The binder, an antibody Fv, covers several β-strands and an adjoining charged loop of a DUF6894 domain-containing protein from Rhizobiaceae. On this surface, valines lie among basic and acidic side chains.

Target sequence: MSRYYFDLRNGDGPLRDEHGIEIGTRSDIVHEVTKILVGLASDELPTTDRATISVKVRDEDGKVLSVSTLFFRHEWIDVR

Starting design: VH: QVQLVQSGAEVKKPGSSVKVSCKASGGTSSIKSMHWVRQAPGQGLEWMGEIFFRSGTADYNQRFKGRVTITADESTSTAYMELSSLRSEDTAVYYCAREDPDIFYLAFDIWGQGTLVTVSS VL: DIVMTQTPLSLSVTPGQPASISCRSSQSFDEGDRDNRVHWYLQKPGQSPQLLIYELSNRASGVPDRFSGSGSGTDFTLKISRVEAEDVGVYYCMQGDLNLPTFGQGTKLEIK

Predicted structure:
Amino acid sequence: MSRYYFDLRNGDGPLRDEHGIEIGTRSDIVHEVTKILVGLASDELPTTDRATISVKVRDEDGKVLSVSTLFFRHEWIDVR
Amino acid sequence: QVQLVQSGAEVKKPGSSVKVSCKASGGTSSIKSMHWVRQAPGQGLEWMGEIFFRSGTADYNQRFKGRVTITADESTSTAYMELSSLRSEDTAVYYCAREDPDIFYLAFDIWGQGTLVTVSS
Amino acid sequence: DIVMTQTPLSLSVTPGQPASISCRSSQSFDEGDRDNRVHWYLQKPGQSPQLLIYELSNRASGVPDRFSGSGSGTDFTLKISRVEAEDVGVYYCMQGDLNLPTFGQGTKLEIK
């Protein structure tokens, strides 16, 4: 079990995670990243036709382990 | 407010080593790592590596072929960069810099004053 | 490695006139808006670099609003709407990739 930090970036800019979460496996880290991305997407995507949401995982030493990004674009193609 | 103060200028002969220090002060709890960047005379900036204070582990730019060793002393908030087997091309100003903790992508908001290392015979 | 290429390498500007500095990356960073990895620094004569623009277009603290950044894909631009004497120095773009950050070669701005 170690503490990991999940920094966010969306259309409003970055948000640093100062609290962190105790997690035991790398698989659980990926699950937490996925939960964060899906949750933010649920709030943002219905109100826009374009969004980018990113999560950066840092360990207790401050080392970045991963960056995960979700990109959404909606375009009506039947317009004339 | 965070400040980074580096050791003074050095003149070295080819084949020798140099060790530059960088001491952080003023709110150092926000500093988890220290970066090293060099600038040869009249040239641009080159990232050398990063040291993590808590673990003592470092990541390096491969261009330095294992000639660079970056270390830290967490108790004094001081990072060190040692470059061995010096060549004339290693003449440069060496900077330490901290990552801005509030910027998502790596950016350096606070820099040391720089340490000139001159390598000449 | 991602190579950042700046143009011009040197720029001479009459005070009060605009200036524009370009930076091109050797690779696109991502689909969408992830060009926010690009930052700009100013190194005034005899000084350390200082952060000027972060994440493409945001001004660092204390930076006047005559400075602006923009771009997408592989092409990024720093603009100064009205150059002042205090703007003299070398401007660097940087990409903040967490694996290996790289800088442009620099653009020296001088007053004509």

Binder residues are labelled HC (heavy chain) or LC (light chain) and numbered sequentially along each chain; unlabelled residues belong to the target. Each candidate derives from the parent, the best design so far. All structures and effects on binding described here are predicted by computation, not measured.

## Candidate 1: HC F104L

HC F104, in CDR-H3, lies against D7, L8, R9, S54, V55, K56 and V67, with a backbone hydrogen bond to K56. Leucine here ranks far lower than the parent. No reliable pose emerges, suggesting that a smaller, branched side chain cannot replace the ring across these strands.

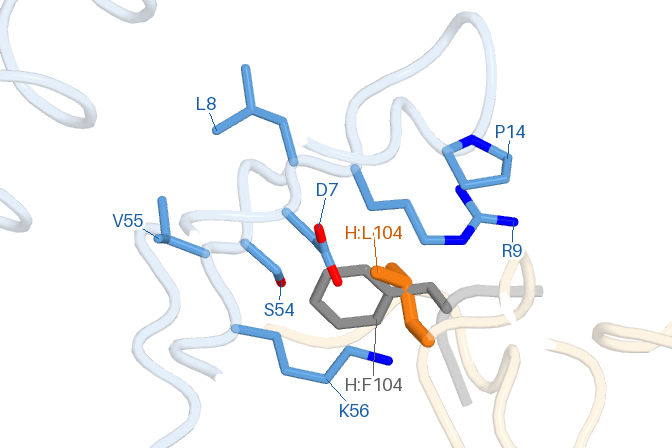
HC F104L on the parent's pose, with the old side chain gray, the new one orange, and target residues including R9, V55 and K56 blue. Dashes in these pictures mark polar contacts in a single prediction; the text counts only contacts that most of the models share.

## Candidate 2: LC L98F

In CDR-L3, LC L98 rests on K56 and V64. The edit to phenylalanine is predicted to impair binding severely. The binder's placement becomes uncertain; perhaps the ring adds bulk beside the charged lysine without a compensating polar interaction.

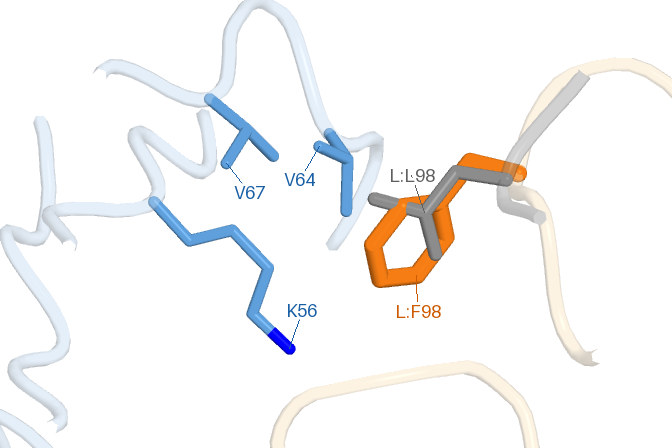
LC L98F on the parent's pose, beside K56, V64 and V67.

## Candidate 3: HC S55P

Proline replaces HC S55, a CDR-H2 residue touching D61. The candidate scores far below the parent and has no dependable pose. Proline restricts the backbone and may distort this loop.

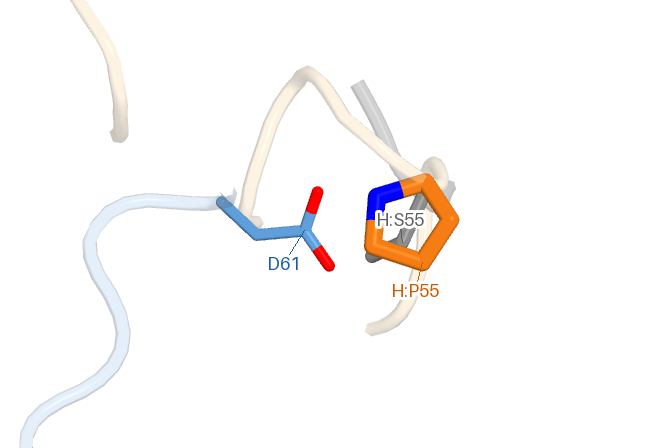
HC S55P near D61, overlaid on the parent's pose.

## Candidate 4: HC P101D

HC P101 of CDR-H3 makes a backbone hydrogen bond to R16. Aspartate is computed to be strongly unfavorable. Although its charge complements arginine, the complex is poorly defined, possibly because the loop relies on proline's rigidity.

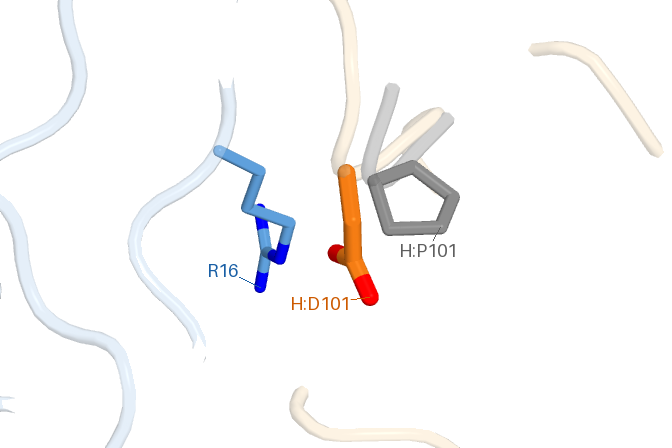
HC P101D and R16 in the parent's pose.

## Candidate 5: HC K32L

This edit puts leucine at HC K32, which grazes D61 and G62 from CDR-H1. It is far inferior by the score and leaves the pose unsettled. Such slight contacts do not explain the loss, though positive charge near the acidic loop may matter.

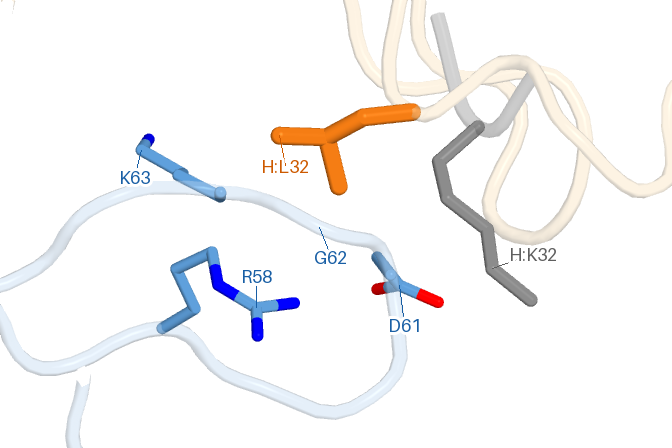
HC K32L on the parent's pose, with R58, D61, G62 and K63.

## Candidate 6: HC R54Y

HC R54, in CDR-H2, lies against E60 and D61 and forms salt bridges with both. With tyrosine, the design ranks much lower and cannot be placed reliably. The charge is gone, but a rigid ring fitting poorly against the target loop could itself be responsible.

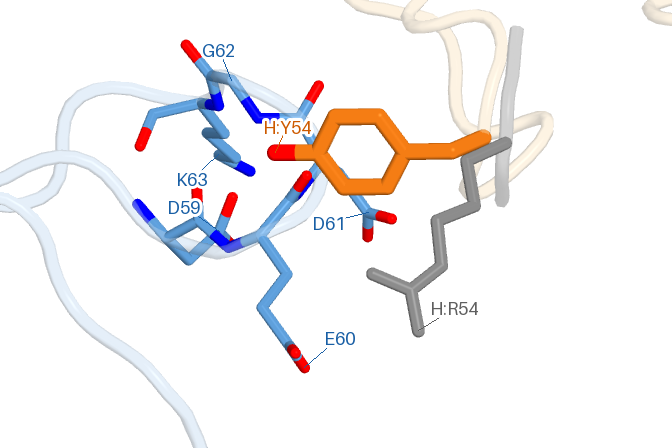
HC R54Y on the parent's pose, facing target residues D59 through K63.

## Candidate 7: LC R34L

Leucine replaces LC R34, which contacts T69 from CDR-L1. The candidate scores about level with the parent and is not retained. The leucine finds no stable partner, while LC D33 gains contact with T52 and LC L98 with V67, perhaps offsetting the loss.

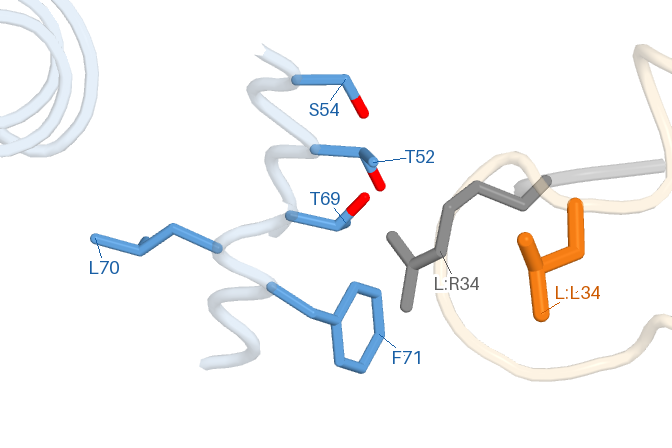
LC R34L with T52, T69 and F71.

## Candidate 8: LC D33T

LC D33, also in CDR-L1, forms a salt bridge with R50. Threonine is predicted to impair binding greatly. No clear pose results, plausibly because a neutral side chain cannot keep the charge pair.

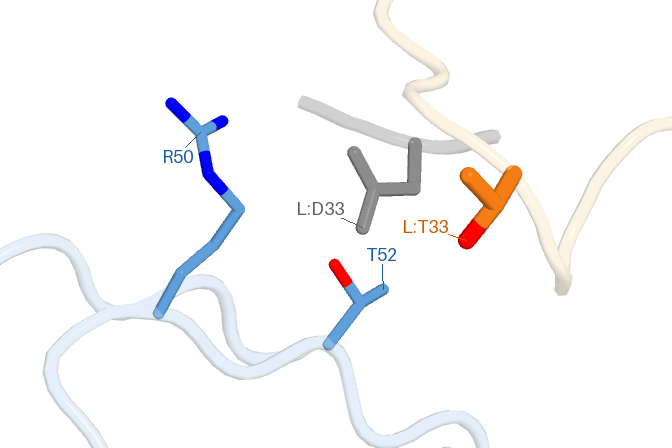
LC D33T near R50 and T52, in the parent's pose.

## Candidate 9: HC P101S

Serine takes the place of HC P101, the backbone partner of R16. This candidate ranks lower, though by less than the aspartate variant. Its pose is also uncertain, consistent with proline helping to shape CDR-H3.

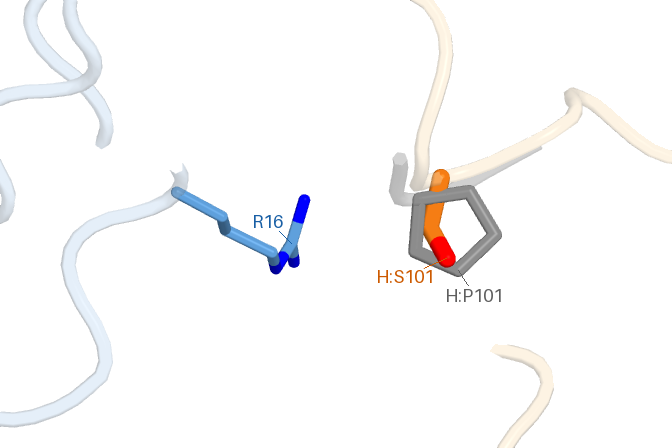
HC P101S beside R16.

## Candidate 10: LC R34K

LC R34, resting on T69, becomes lysine. The result scores far below the parent, with no trustworthy placement. The contacts do not explain why an edit that preserves charge fares so much worse than leucine.

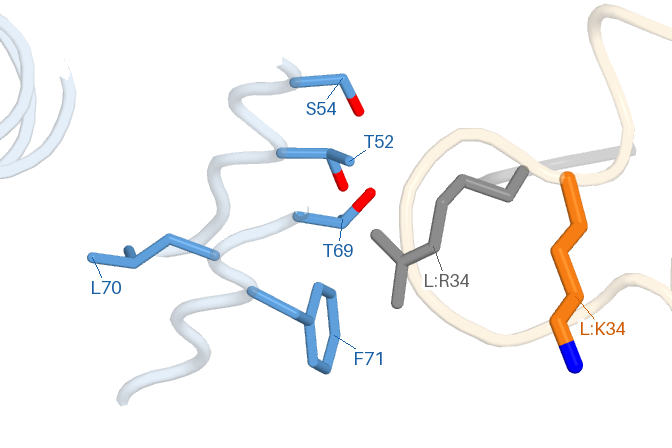
LC R34K on the parent's pose, with T52, T69 and F71.

## Candidate 11: LC D33N

Asparagine replaces LC D33, the salt-bridge partner of R50. The edit is computed to be highly unfavorable, and the pose is unresolved. Because asparagine keeps roughly the same shape, this result and that of threonine point to a need for negative charge.

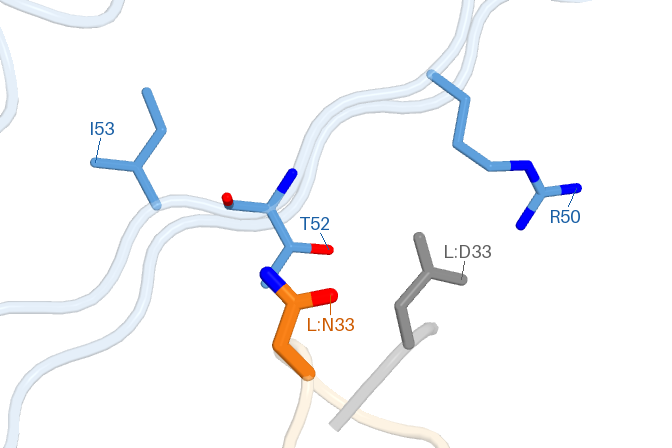
LC D33N on the parent's pose, near R50, T52 and I53.

## Candidate 12: LC L98Y

Tyrosine replaces LC L98, which touches K56 and V64. The candidate ranks far higher and becomes the parent. Tyrosine keeps both contacts and adds a hydrogen bond to K56, while LC D33 gains contact with T52. Since phenylalanine lacks only the hydroxyl, that group probably accounts for the advantage.

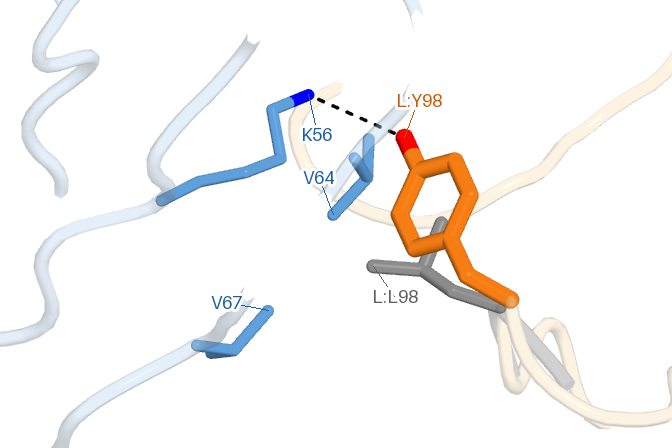
LC L98Y with K56, V64 and V67.

## Candidate 13: HC R54G

In this parent, HC R54 leans on E60 and forms salt bridges with E60 and D61. Glycine leaves the ranking essentially unchanged and is not carried forward. It only brushes D61, but HC K32 now settles against that residue and may compensate. The salt bridges appear dispensable here, so the earlier tyrosine result may reflect poor fit, although the parents differ.

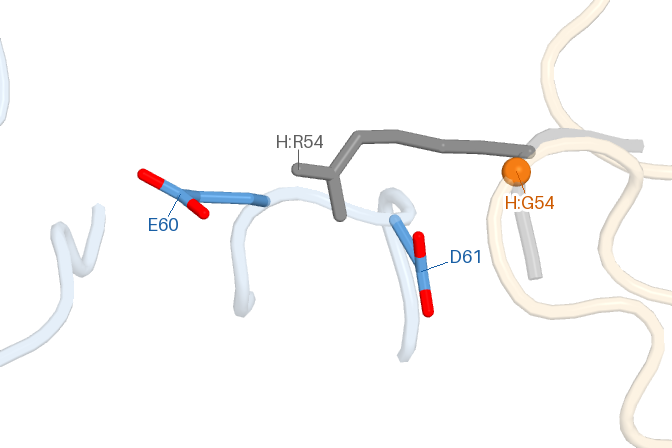
HC R54G beside E60 and D61.

## Candidate 14: HC E99Y

HC E99, a CDR-H3 residue in marginal contact with K56, becomes tyrosine. By the score, this design is much inferior. It has no well-defined pose; the ring may crowd the loop base, or the lost charge may matter near the lysine.

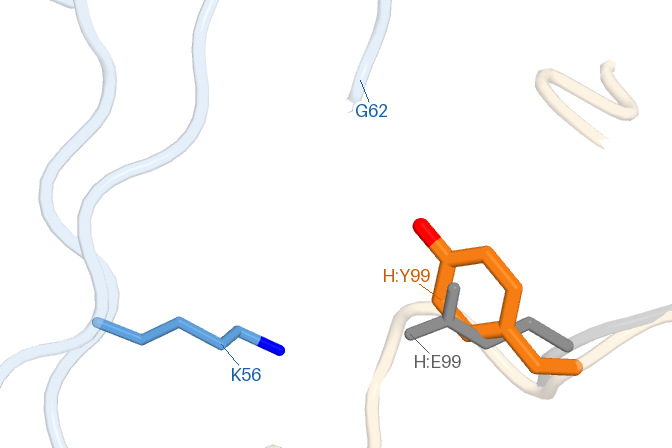
HC E99Y on the parent's pose, with K56 and G62.

## Candidate 15: LC Y98P

Proline replaces LC Y98, which hydrogen-bonds to K56 and lies against it and V64. Binding is predicted to be sharply impaired, and no convincing pose remains. Proline offers neither ring reach nor hydroxyl, and may also bend CDR-L3.

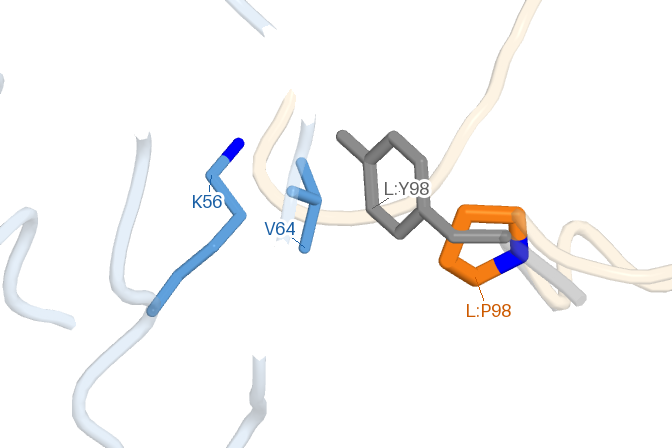
LC Y98P near K56 and V64, in the parent's pose.

## Candidate 16: HC F52N

HC F52 of CDR-H2 spans D61, G62 and K63. Asparagine here scores far below the parent. It touches D61 and hydrogen-bonds to that residue's backbone, but the G62 and K63 contacts disappear, as does the salt bridge between HC R54 and E60. The new bond apparently cannot replace the ring's broad coverage.

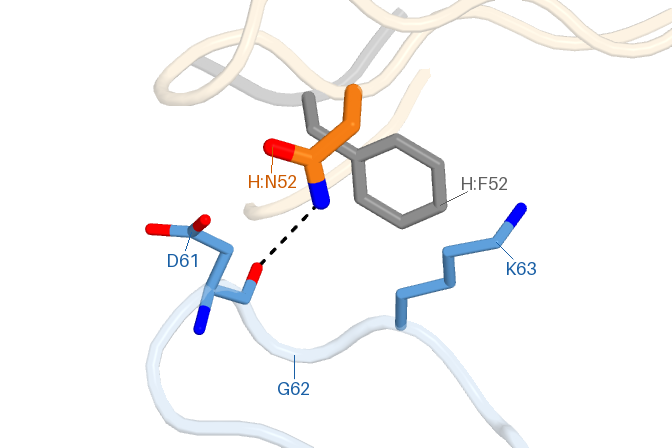
HC F52N with D61, G62 and K63.

## Candidate 17: HC Y105W

HC Y105, in CDR-H3, scarcely reaches V67. Tryptophan is predicted to improve binding, and the edit is kept. The larger ring now packs against V67, probably burying more nonpolar surface.

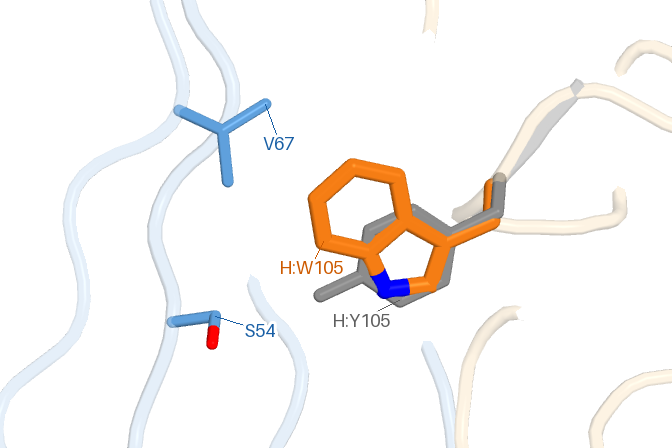
HC Y105W beside S54 and V67.

## Final design and target preferences

Candidate 17, carrying LC L98Y/HC Y105W, is the best design overall. It ranks far higher than the start, and its interface is predicted with confidence.

Final sequence: VH: QVQLVQSGAEVKKPGSSVKVSCKASGGTSSIKSMHWVRQAPGQGLEWMGEIFFRSGTADYNQRFKGRVTITADESTSTAYMELSSLRSEDTAVYYCAREDPDIFWLAFDIWGQGTLVTVSS VL: DIVMTQTPLSLSVTPGQPASISCRSSQSFDEGDRDNRVHWYLQKPGQSPQLLIYELSNRASGVPDRFSGSGSGTDFTLKISRVEAEDVGVYYCMQGDYNLPTFGQGTKLEIK

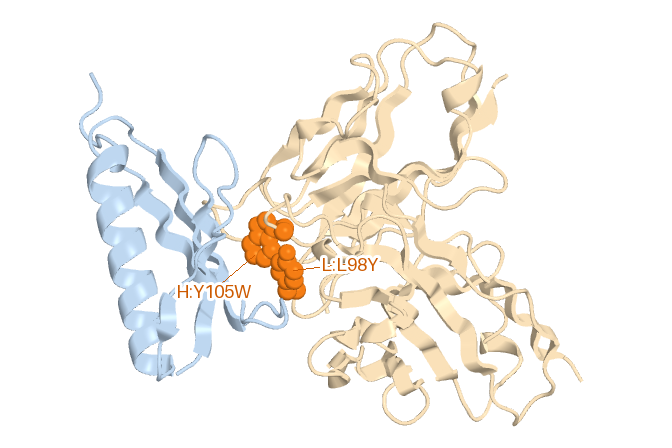
The final complex, with the target pale blue, the binder pale orange and side chains that differ from the start as orange spheres.

The predictions favor aromatic coverage of this surface: phenylalanine at HC 104 across the strands, phenylalanine at HC 52 over the D61–K63 loop, and tryptophan at HC 105 against V67. At LC 98 they favor tyrosine, which both packs against K56 and hydrogen-bonds to it.

Polar contacts surround these rings. HC P101 and LC G32 make backbone hydrogen bonds to R16 and T52, respectively. HC D59 pairs with K63 and LC E55 with R9, although no candidate tests either pair. The predictions also favor keeping HC K32, HC E99 and LC D33, even though the R50 salt bridge is absent from the final model.

Edits to avoid, by these computations, include shrinking either phenylalanine, replacing HC P101, introducing proline at HC 55 or LC 98, and placing phenylalanine at LC 98. Tolerance elsewhere depends on the replacement: HC 54 accepts glycine and LC 34 accepts leucine, whereas tyrosine at the former and lysine at the latter are strongly disfavored.